Q: The target is the ribonuclease P protein component from Parcubacteria group bacterium ADurb.Bin016: MLKKQYHLTKKKDFNRLFKAAETKYYGKLIGVRVVTNGLNYNRFGFIVSRRYCRLATERNLIKRRLASIVKENLCKMVKGYDIVIVVIAPYSLLKFDDLQQELIKAWKKLKLIV

The starting nanobody, numbered sequentially along its chain: QVQLQESGGGLVQAGGSLRLSCAASGGTEDLYIFAWFRQAPGKAREFAAGIFTIFNITDYEDSVKGRFTISRDNAKNTMYLQMNSLKPEDTAVYYCAAGDWTGSDDFSKRSLYDYWGKGTQVTVSS

Predicted complex (target, then binder):
Amino acid sequence: MLKKQYHLTKKKDFNRLFKAAETKYYGKLIGVRVVTNGLNYNRFGFIVSRRYCRLATERNLIKRRLASIVKENLCKMVKGYDIVIVVIAPYSLLKFDDLQQELIKAWKKLKLIV
Amino acid sequence: QVQLQESGGGLVQAGGSLRLSCAASGGTEDLYIFAWFRQAPGKAREFAAGIFTIFNITDYEDSVKGRFTISRDNAKNTMYLQMNSLKPEDTAVYYCAAGDWTGSDDFSKRSLYDYWGKGTQVTVSS
Repeated sequence: MLKKQYHLTKKKDFNRLFKAAETKYYGKLIGVRVVTNGLNYNRFGFIVSRRYCRLATERNLIKRRLASIVKENLCKMVKGYDIVIVVIAPYSLLKFDDLQQELIKAWKKLKLIV
Repeated sequence: QVQLQESGGGLVQAGGSLRLSCAASGGTEDLYIFAWFRQAPGKAREFAAGIFTIFNITDYEDSVKGRFTISRDNAKNTMYLQMNSLKPEDTAVYYCAAGDWTGSDDFSKRSLYDYWGKGTQVTVSS
């Protein structure tokens, strides 16, 4: 379970990221946007829209999968960033291993993992 | 002070096309979700198409999917709805709407949109 301190929850924090984020990744399954936050830890937001996951249960499951992958990699990540991860593929394509592989690839490209 | 102005509505024969425009002005820099809703005679105002501009994510009501395309020109602060293969049941007043992103997973909800245009009539004759 990803601890609450590692979640983006406030509207102002999402809006700051949306305005300021210059570093981004778009893959087949997910998009990622990143901005510096001035903290000594990272914070994560997850966007899973009804466009890609029609059922609320599907959206919650995918959010939990993404949070689990983040938790497993926290210690390896460069600190001090707010990060939004957005799903851009239909639910049927969002298998755990494929999400994990693409997230690690995205984080390496964004220089968030050494 | 956000203002939205629709244009491009009118009368068209079934099978035809129209392109609606929605020009936005007045403090639009924090508006990230945009939509077209439509209200047919005697019916509730219902979602037709929406866009989350940050990730360019679009969504459509099932009856218009594949025929309608929502897009946005950020430089001109203008949203478009390209409507192809029009049917008489597409006859409605079309409203553009805008809001900031509030974390919602469902862009079809009217409550997400704080700003609304006055609407433009689309009439599709058989």

A: All structures and binding outcomes here are computed, not measured.

Q: What does F52W/D59G do? In the binder's CDR2, Phe52 rests against the target's Phe18 and Ile47, and Asp59 forms salt bridges with its Arg50 and Arg54.

A: The mutant is predicted to bind worse, so the starting design remains the reference. It has no reliable placement on the target. Glycine gives up the salt bridges and tryptophan may crowd the site, but their effects can't be separated.

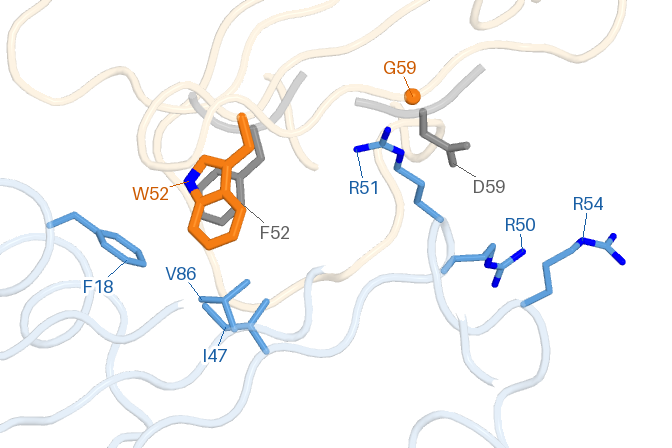
F52W/D59G near the target's Phe18, Ile47, Arg50 and Arg54, with old side chains gray, new ones orange and target residues blue. These views use one predicted model apiece and draw its polar contacts as dashes; only those that persist from model to model count as bonds in the text.

Q: And I54V? This CDR2 isoleucine touches the target's Phe18 and Arg33, and its backbone hydrogen-bonds to Arg33.

A: It is predicted to bind better and becomes the reference. Valine keeps the Phe18 contact and the hydrogen bond, suggesting that a smaller branched side chain fits more comfortably.

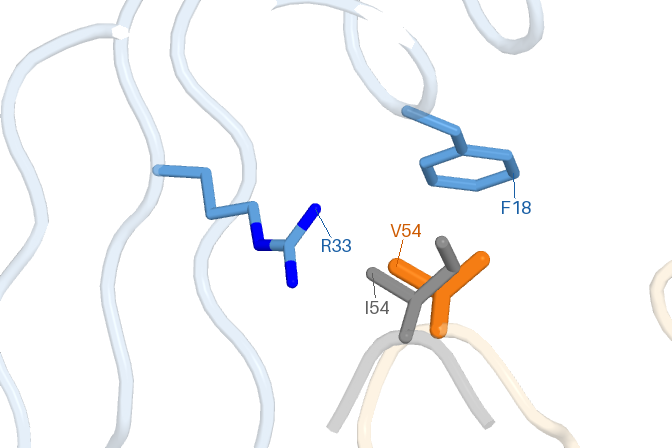
I54V beside the target's Phe18 and Arg33.

Q: In CDR1, Asp30 makes a salt bridge with the target's Lys19. What about D30N?

A: Predicted binding is better, and Asn30 is carried forward. A hydrogen bond to Lys19 replaces the salt bridge. Perhaps a neutral amide costs less to pull out of water.

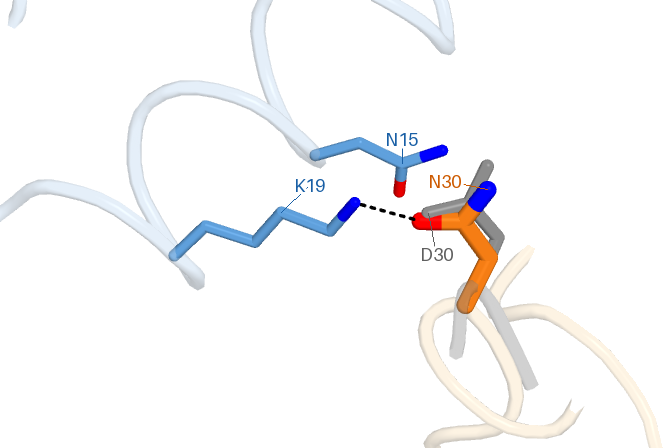
D30N with the target's Asn15 and Lys19.

Q: How does Y32D/V54Y fare? CDR1's Tyr32 lies against the target's Asn15 and Phe18, while Val54 touches Phe18 and, in this model, Arg33 too.

A: It is predicted to bind far worse and is dropped. No dependable pose emerges. Losing a ring beside Phe18 or adding bulk at 54 could each be responsible.

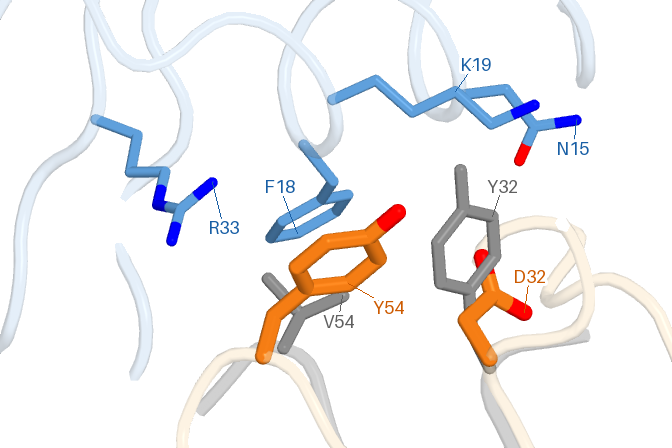
Y32D/V54Y among the target's Asn15, Phe18, Lys19 and Arg33.

Q: What about F52L/F55N? Phe52 meets the target's Phe18 and Ile47, and CDR2's Phe55 spans its Tyr26, Arg33, Ile47, Val84 and Val86.

A: The prediction is far worse binding, so the reference stands. The pose is uncertain. A small polar asparagine seems ill suited to that largely hydrophobic patch, though this pair doesn't isolate it.

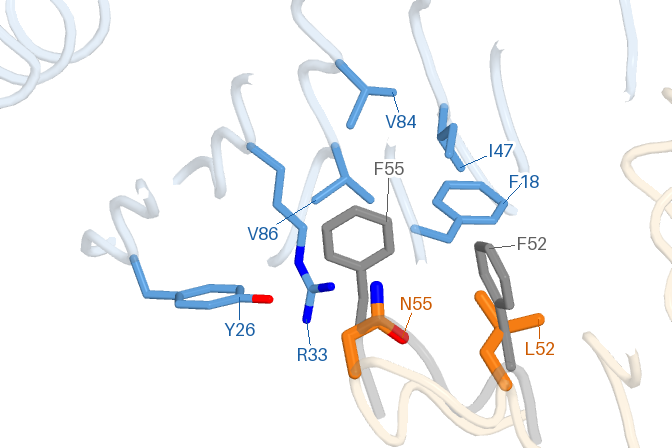
F52L/F55N laid onto the reference pose, near the target's Phe18, Tyr26, Ile47 and Val86.

Q: And V54M/D59Y? Val54 adjoins the target's Phe18 and Arg33; Asp59 pairs with its Arg50 and Arg54 and touches Arg51.

A: This mutant is predicted to bind far worse and is set aside. It has no trustworthy placement. Tyrosine cannot balance the arginines' charge, and methionine may be too long.

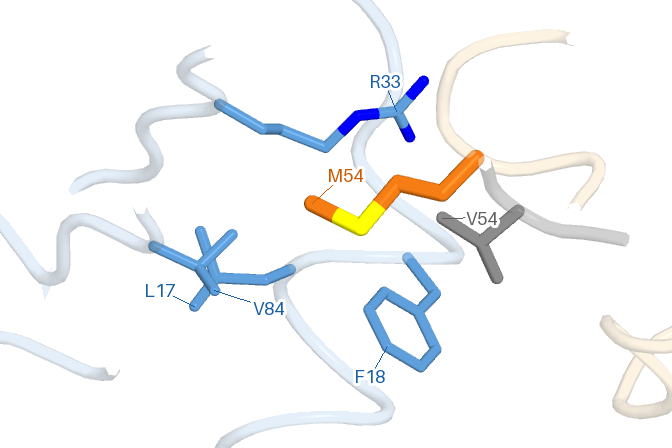
V54M near the target's Leu17, Phe18, Arg33 and Val84.

Q: CDR3's Trp101 sits against the target's Phe14, Phe18 and Ile47. What does W101F do?

A: It is predicted to bind better, making it the reference. Phenylalanine keeps all those partners, so the smaller ring may simply fit more easily. The binder's Asp105 also gains a hydrogen bond to the target's Val48 backbone while losing its salt bridge with Arg59.

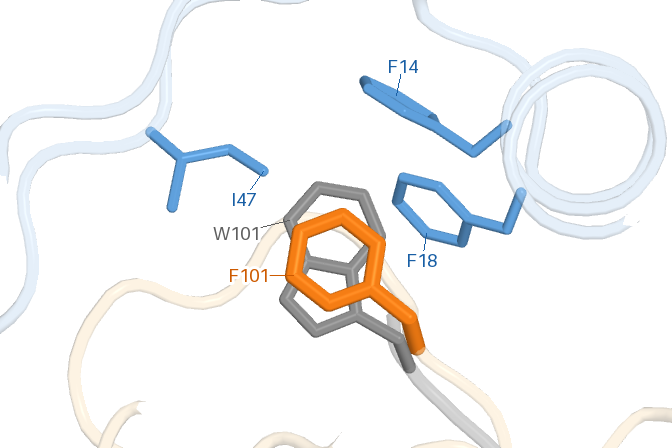
W101F with the target's Phe14, Phe18 and Ile47.

Q: What about V54N/D106P? Val54 contacts the target's Phe18 and, through its backbone, Arg33. CDR3's Asp106 forms a salt bridge with Arg50.

A: Far worse binding is predicted, and neither mutation is kept. The placement is unreliable. Proline removes a charge partner and may distort the loop, while asparagine puts a polar group beside Phe18.

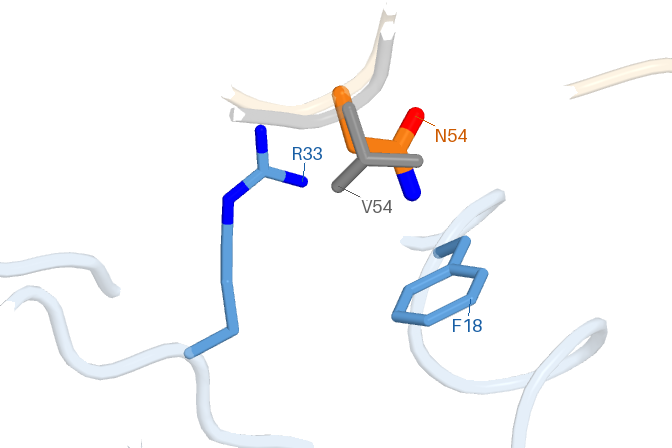
V54N laid onto the reference pose, beside the target's Phe18 and Arg33.

Q: In CDR3, Thr102 only grazes the target's Lys11, and Phe107 its Ser49. How does T102N/F107W do?

A: The pair is predicted to bind better and joins the reference. Asn102 now lies against Lys11 and Trp107 against Ser49, although the binder's Asp100 loses its salt bridge with Lys11. Closer contact may explain the gain, but neither mutation can take sole credit.

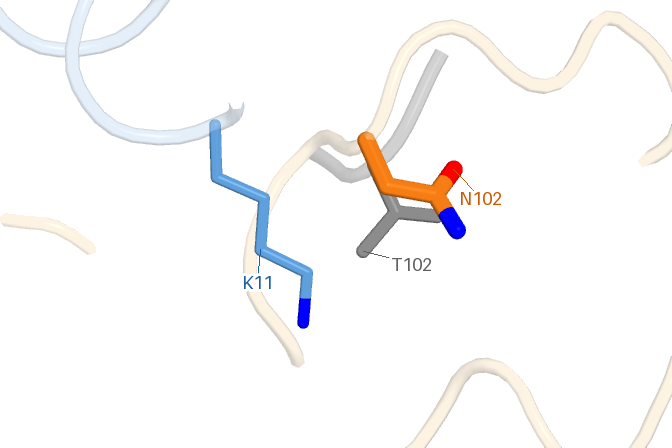
T102N beside the target's Lys11.

Q: And F52L/D100E? Phe52 touches the target's Phe18 and Ile47, and CDR3's Asp100 touches Lys11.

A: This mutant is predicted to bind better, and both mutations are retained. Leu52 contacts only Ile47, and Glu100 stays against Lys11. The binder's Phe55 gains contact with Phe18 and Ile47, and its Asn30 with Asn15. Leucine may make room for Phe55; being tolerated here, it also points to F55N as the likelier problem earlier.

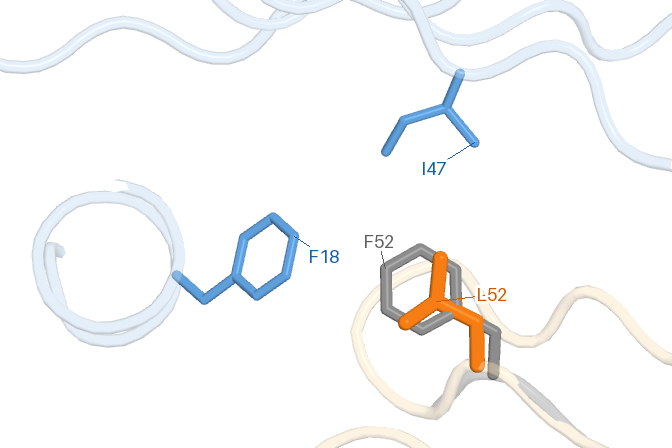
F52L with the target's Phe18 and Ile47.

Q: Asn30 now touches the target's Asn15 and hydrogen-bonds to Lys19. What does N30Q do?

A: Predicted binding is about the same, so Asn30 stays. Glutamine loses the hydrogen bond and just brushes Asn15, but the binder's Tyr32 gains a hydrogen bond to the Lys19 backbone, which may compensate.

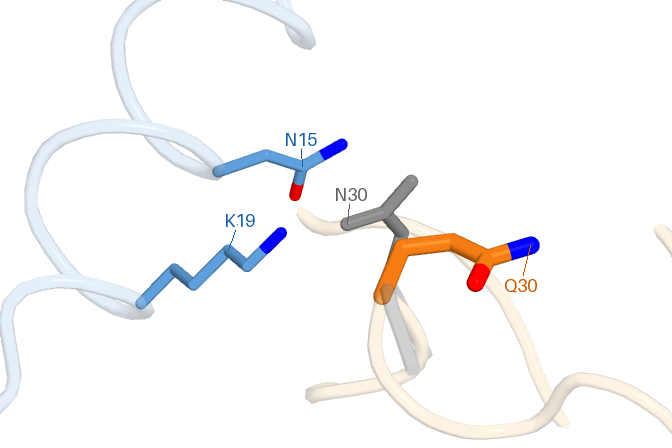
N30Q near the target's Asn15 and Lys19.

Q: What about V54K, where valine meets the target's Phe18 and Arg33?

A: It is predicted to bind worse, so valine remains. Lysine preserves those contacts and adds a hydrogen bond to the Phe18 backbone, but its positive charge sits close to Arg33. Repulsion probably outweighs the extra bond.

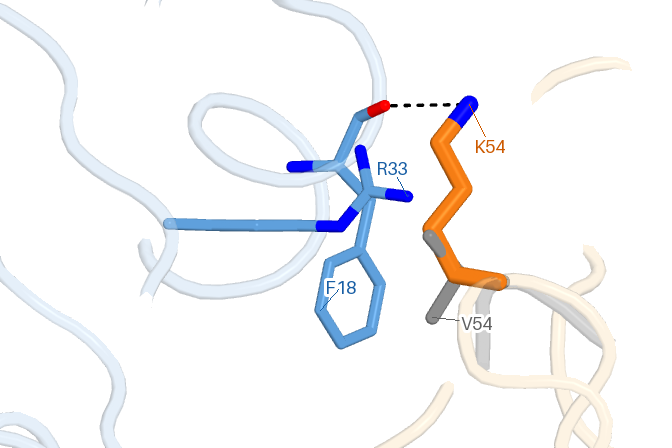
V54K beside the target's Phe18 and Arg33.

Q: And N30E/V54L? Asn30 engages the target's Asn15 and Lys19, and Val54 its Phe18 and Arg33.

A: The pair is predicted to bind far worse and is discarded. Glu30 hydrogen-bonds to Asn15 and forms a salt bridge with Lys19. Leu54 reaches Val84 and Val86 but loses the backbone bond to Arg33, while the binder's Phe55 loses Phe18, Arg33 and Ile47. Leucine may be displacing Phe55, though glutamate could contribute.

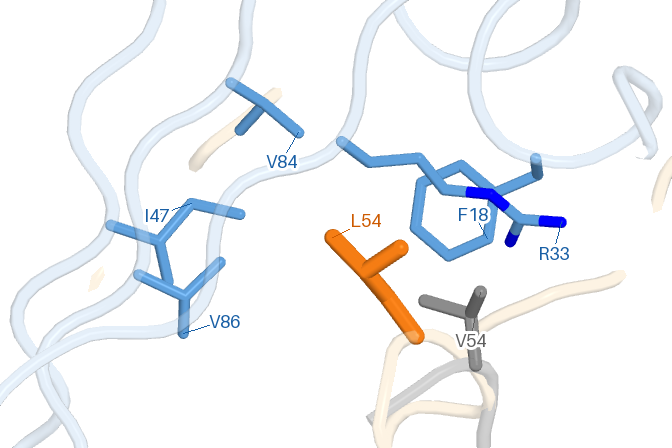
V54L among the target's Phe18, Arg33, Val84 and Val86.

Q: CDR3's Asp105 hydrogen-bonds to the backbone of the target's Val48 and Arg50, touches Arg59 and forms a salt bridge with Lys63. What does D105V do?

A: Far worse binding is predicted, so aspartate stays. Valine merely touches Ile47 and Ser49, with all those polar links gone. In CDR2, Phe55 also loses the target's Tyr26, and Ile57 loses Arg51 and Tyr52. The aspartate appears to anchor the whole pose.

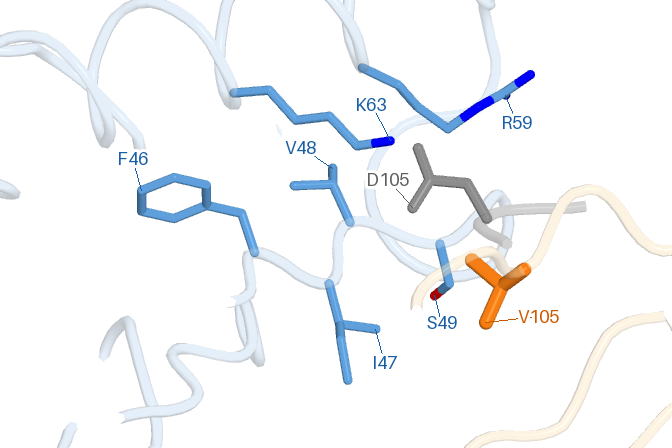
D105V near the target's Ile47, Val48, Ser49, Arg59 and Lys63.

Q: How about N30D/N102P? Asn30 contacts the target's Asn15 and Lys19, and Asn102 its Lys11.

A: It is predicted to bind worse, leaving the reference unchanged. Asp30 regains the Lys19 salt bridge, but Pro102 scarcely reaches Lys11, and the binder's Asp114 loses its salt bridge to that lysine. Either mutation could matter, since aspartate at 30 was already less favored than asparagine.

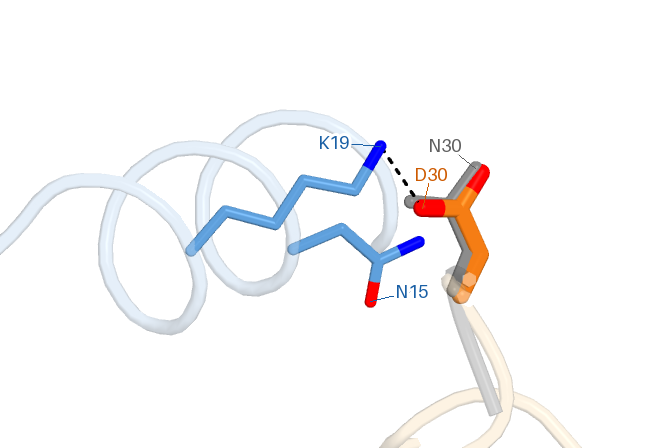
N30D with the target's Asn15 and Lys19.

Q: And D59S/G103P? Asp59 pairs with the target's Arg50, while CDR3's Gly103 lightly touches Phe14 and Lys63.

A: This mutant is predicted to bind far worse and isn't kept. Ser59 loses the salt bridge and only skims Arg51. Pro103 meets Lys11 and Phe14, but the binder's Asn102 loses Lys11 and its Phe55 loses Ile47. Both the missing charge and a stiffer loop are plausible causes.

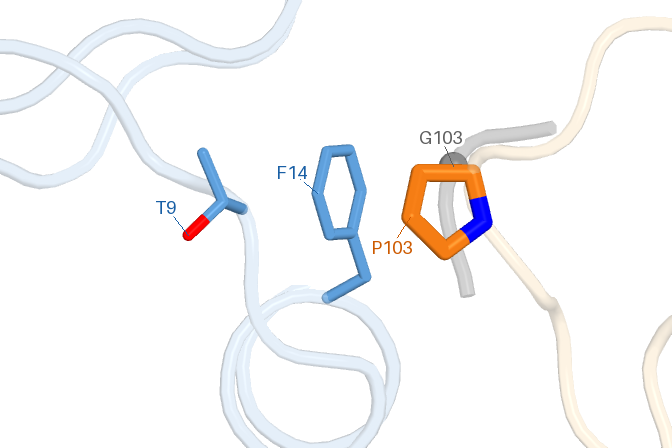
G103P near the target's Thr9 and Phe14.

Q: What does N102L do to the asparagine resting against the target's Lys11?

A: Predicted binding is worse, so Asn102 remains. Leucine touches both Lys10 and Lys11, but these charged neighbors may prefer a polar partner.

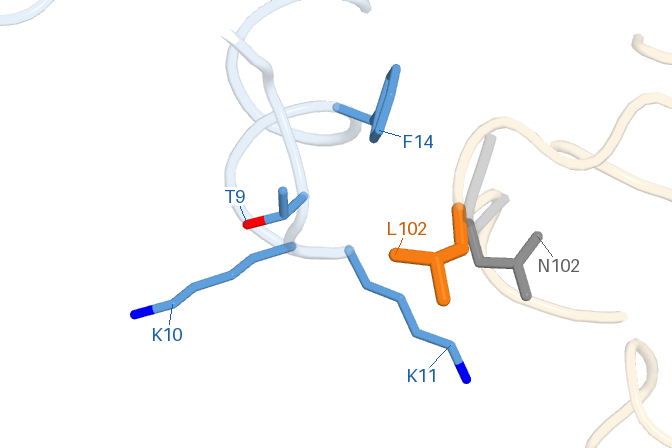
N102L beside the target's Lys10 and Lys11.

Q: Phe55 contacts the target's Phe18, Tyr26, Arg33, Ile47, Val84 and Val86. What about F55G?

A: It is predicted to bind far worse, and phenylalanine stays. Glycine makes no lasting contact. The binder's Val54 also loses its bond to Arg33, and its Ile57 loses Arg51 and Tyr52, suggesting that the ring holds CDR2 in place.

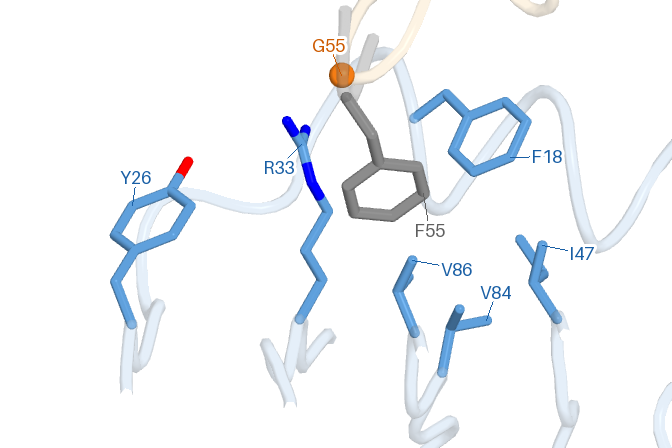
F55G amid the target's Phe18, Tyr26, Arg33, Ile47, Val84 and Val86.

Q: And E100S, where glutamate lies against the target's Lys11?

A: The mutant is predicted to bind worse, so Glu100 is retained. Serine still touches Lys11, but the binder's Asp105 loses its hydrogen bond to the Val48 backbone. Removing a negative charge near the lysine may also cost something.

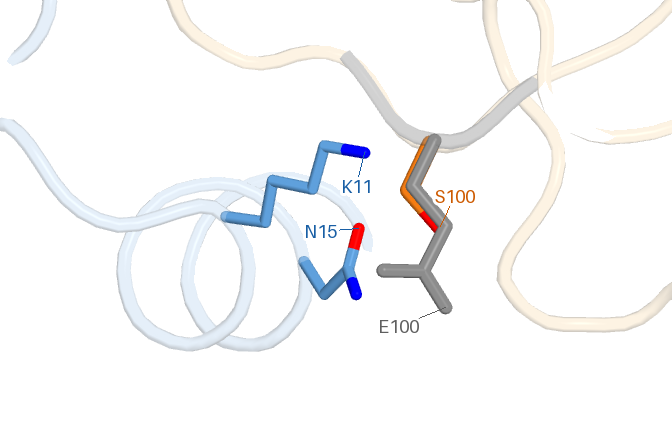
E100S near the target's Lys11 and Asn15.

Q: Which design comes out best overall?

A: The one carrying D30N/F52L/I54V/D100E/W101F/T102N/F107W, which has a confidently modelled interface and is predicted to bind far better than the start: QVQLQESGGGLVQAGGSLRLSCAASGGTENLYIFAWFRQAPGKAREFAAGILTVFNITDYEDSVKGRFTISRDNAKNTMYLQMNSLKPEDTAVYYCAAGEFNGSDDWSKRSLYDYWGKGTQVTVSS

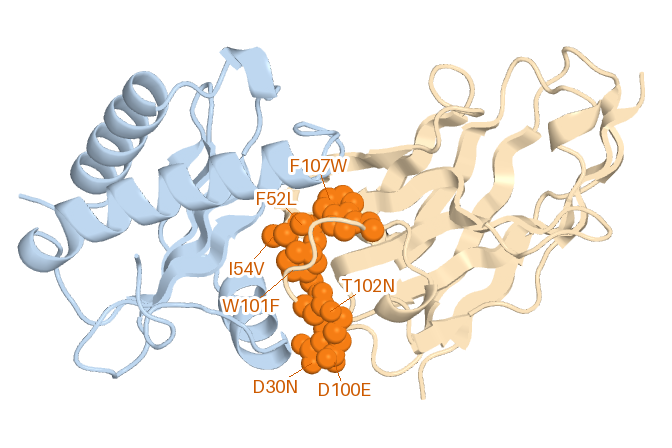
The final complex, with the target pale blue, the binder pale orange and side chains that differ from the start as orange spheres.

Q: What does this target want from a binder?

A: The predictions favor a hydrophobic center surrounded by acidic and polar side chains. The binder's Phe55 and Phe101 cover the target's patch around Phe18 and Ile47, with a compact valine at 54 alongside. Asp105 ties CDR3 to the target's backbone and Lys63. Asp59 and Asp106 pair with Arg50, though they were only changed alongside other mutations.

At the edges, the predictions favor a neutral amide at 30, and asparagine at 102 and glutamate at 100 beside the target's Lys11. Leu52 and Trp107 also fit, but each arrived as part of a pair.

They argue against removing the ring at 55 or the acid at 105, or placing a positive charge near the target's Arg33. Larger residues at 54 and prolines in CDR3 also look unfavorable, though much of that evidence comes from paired mutations.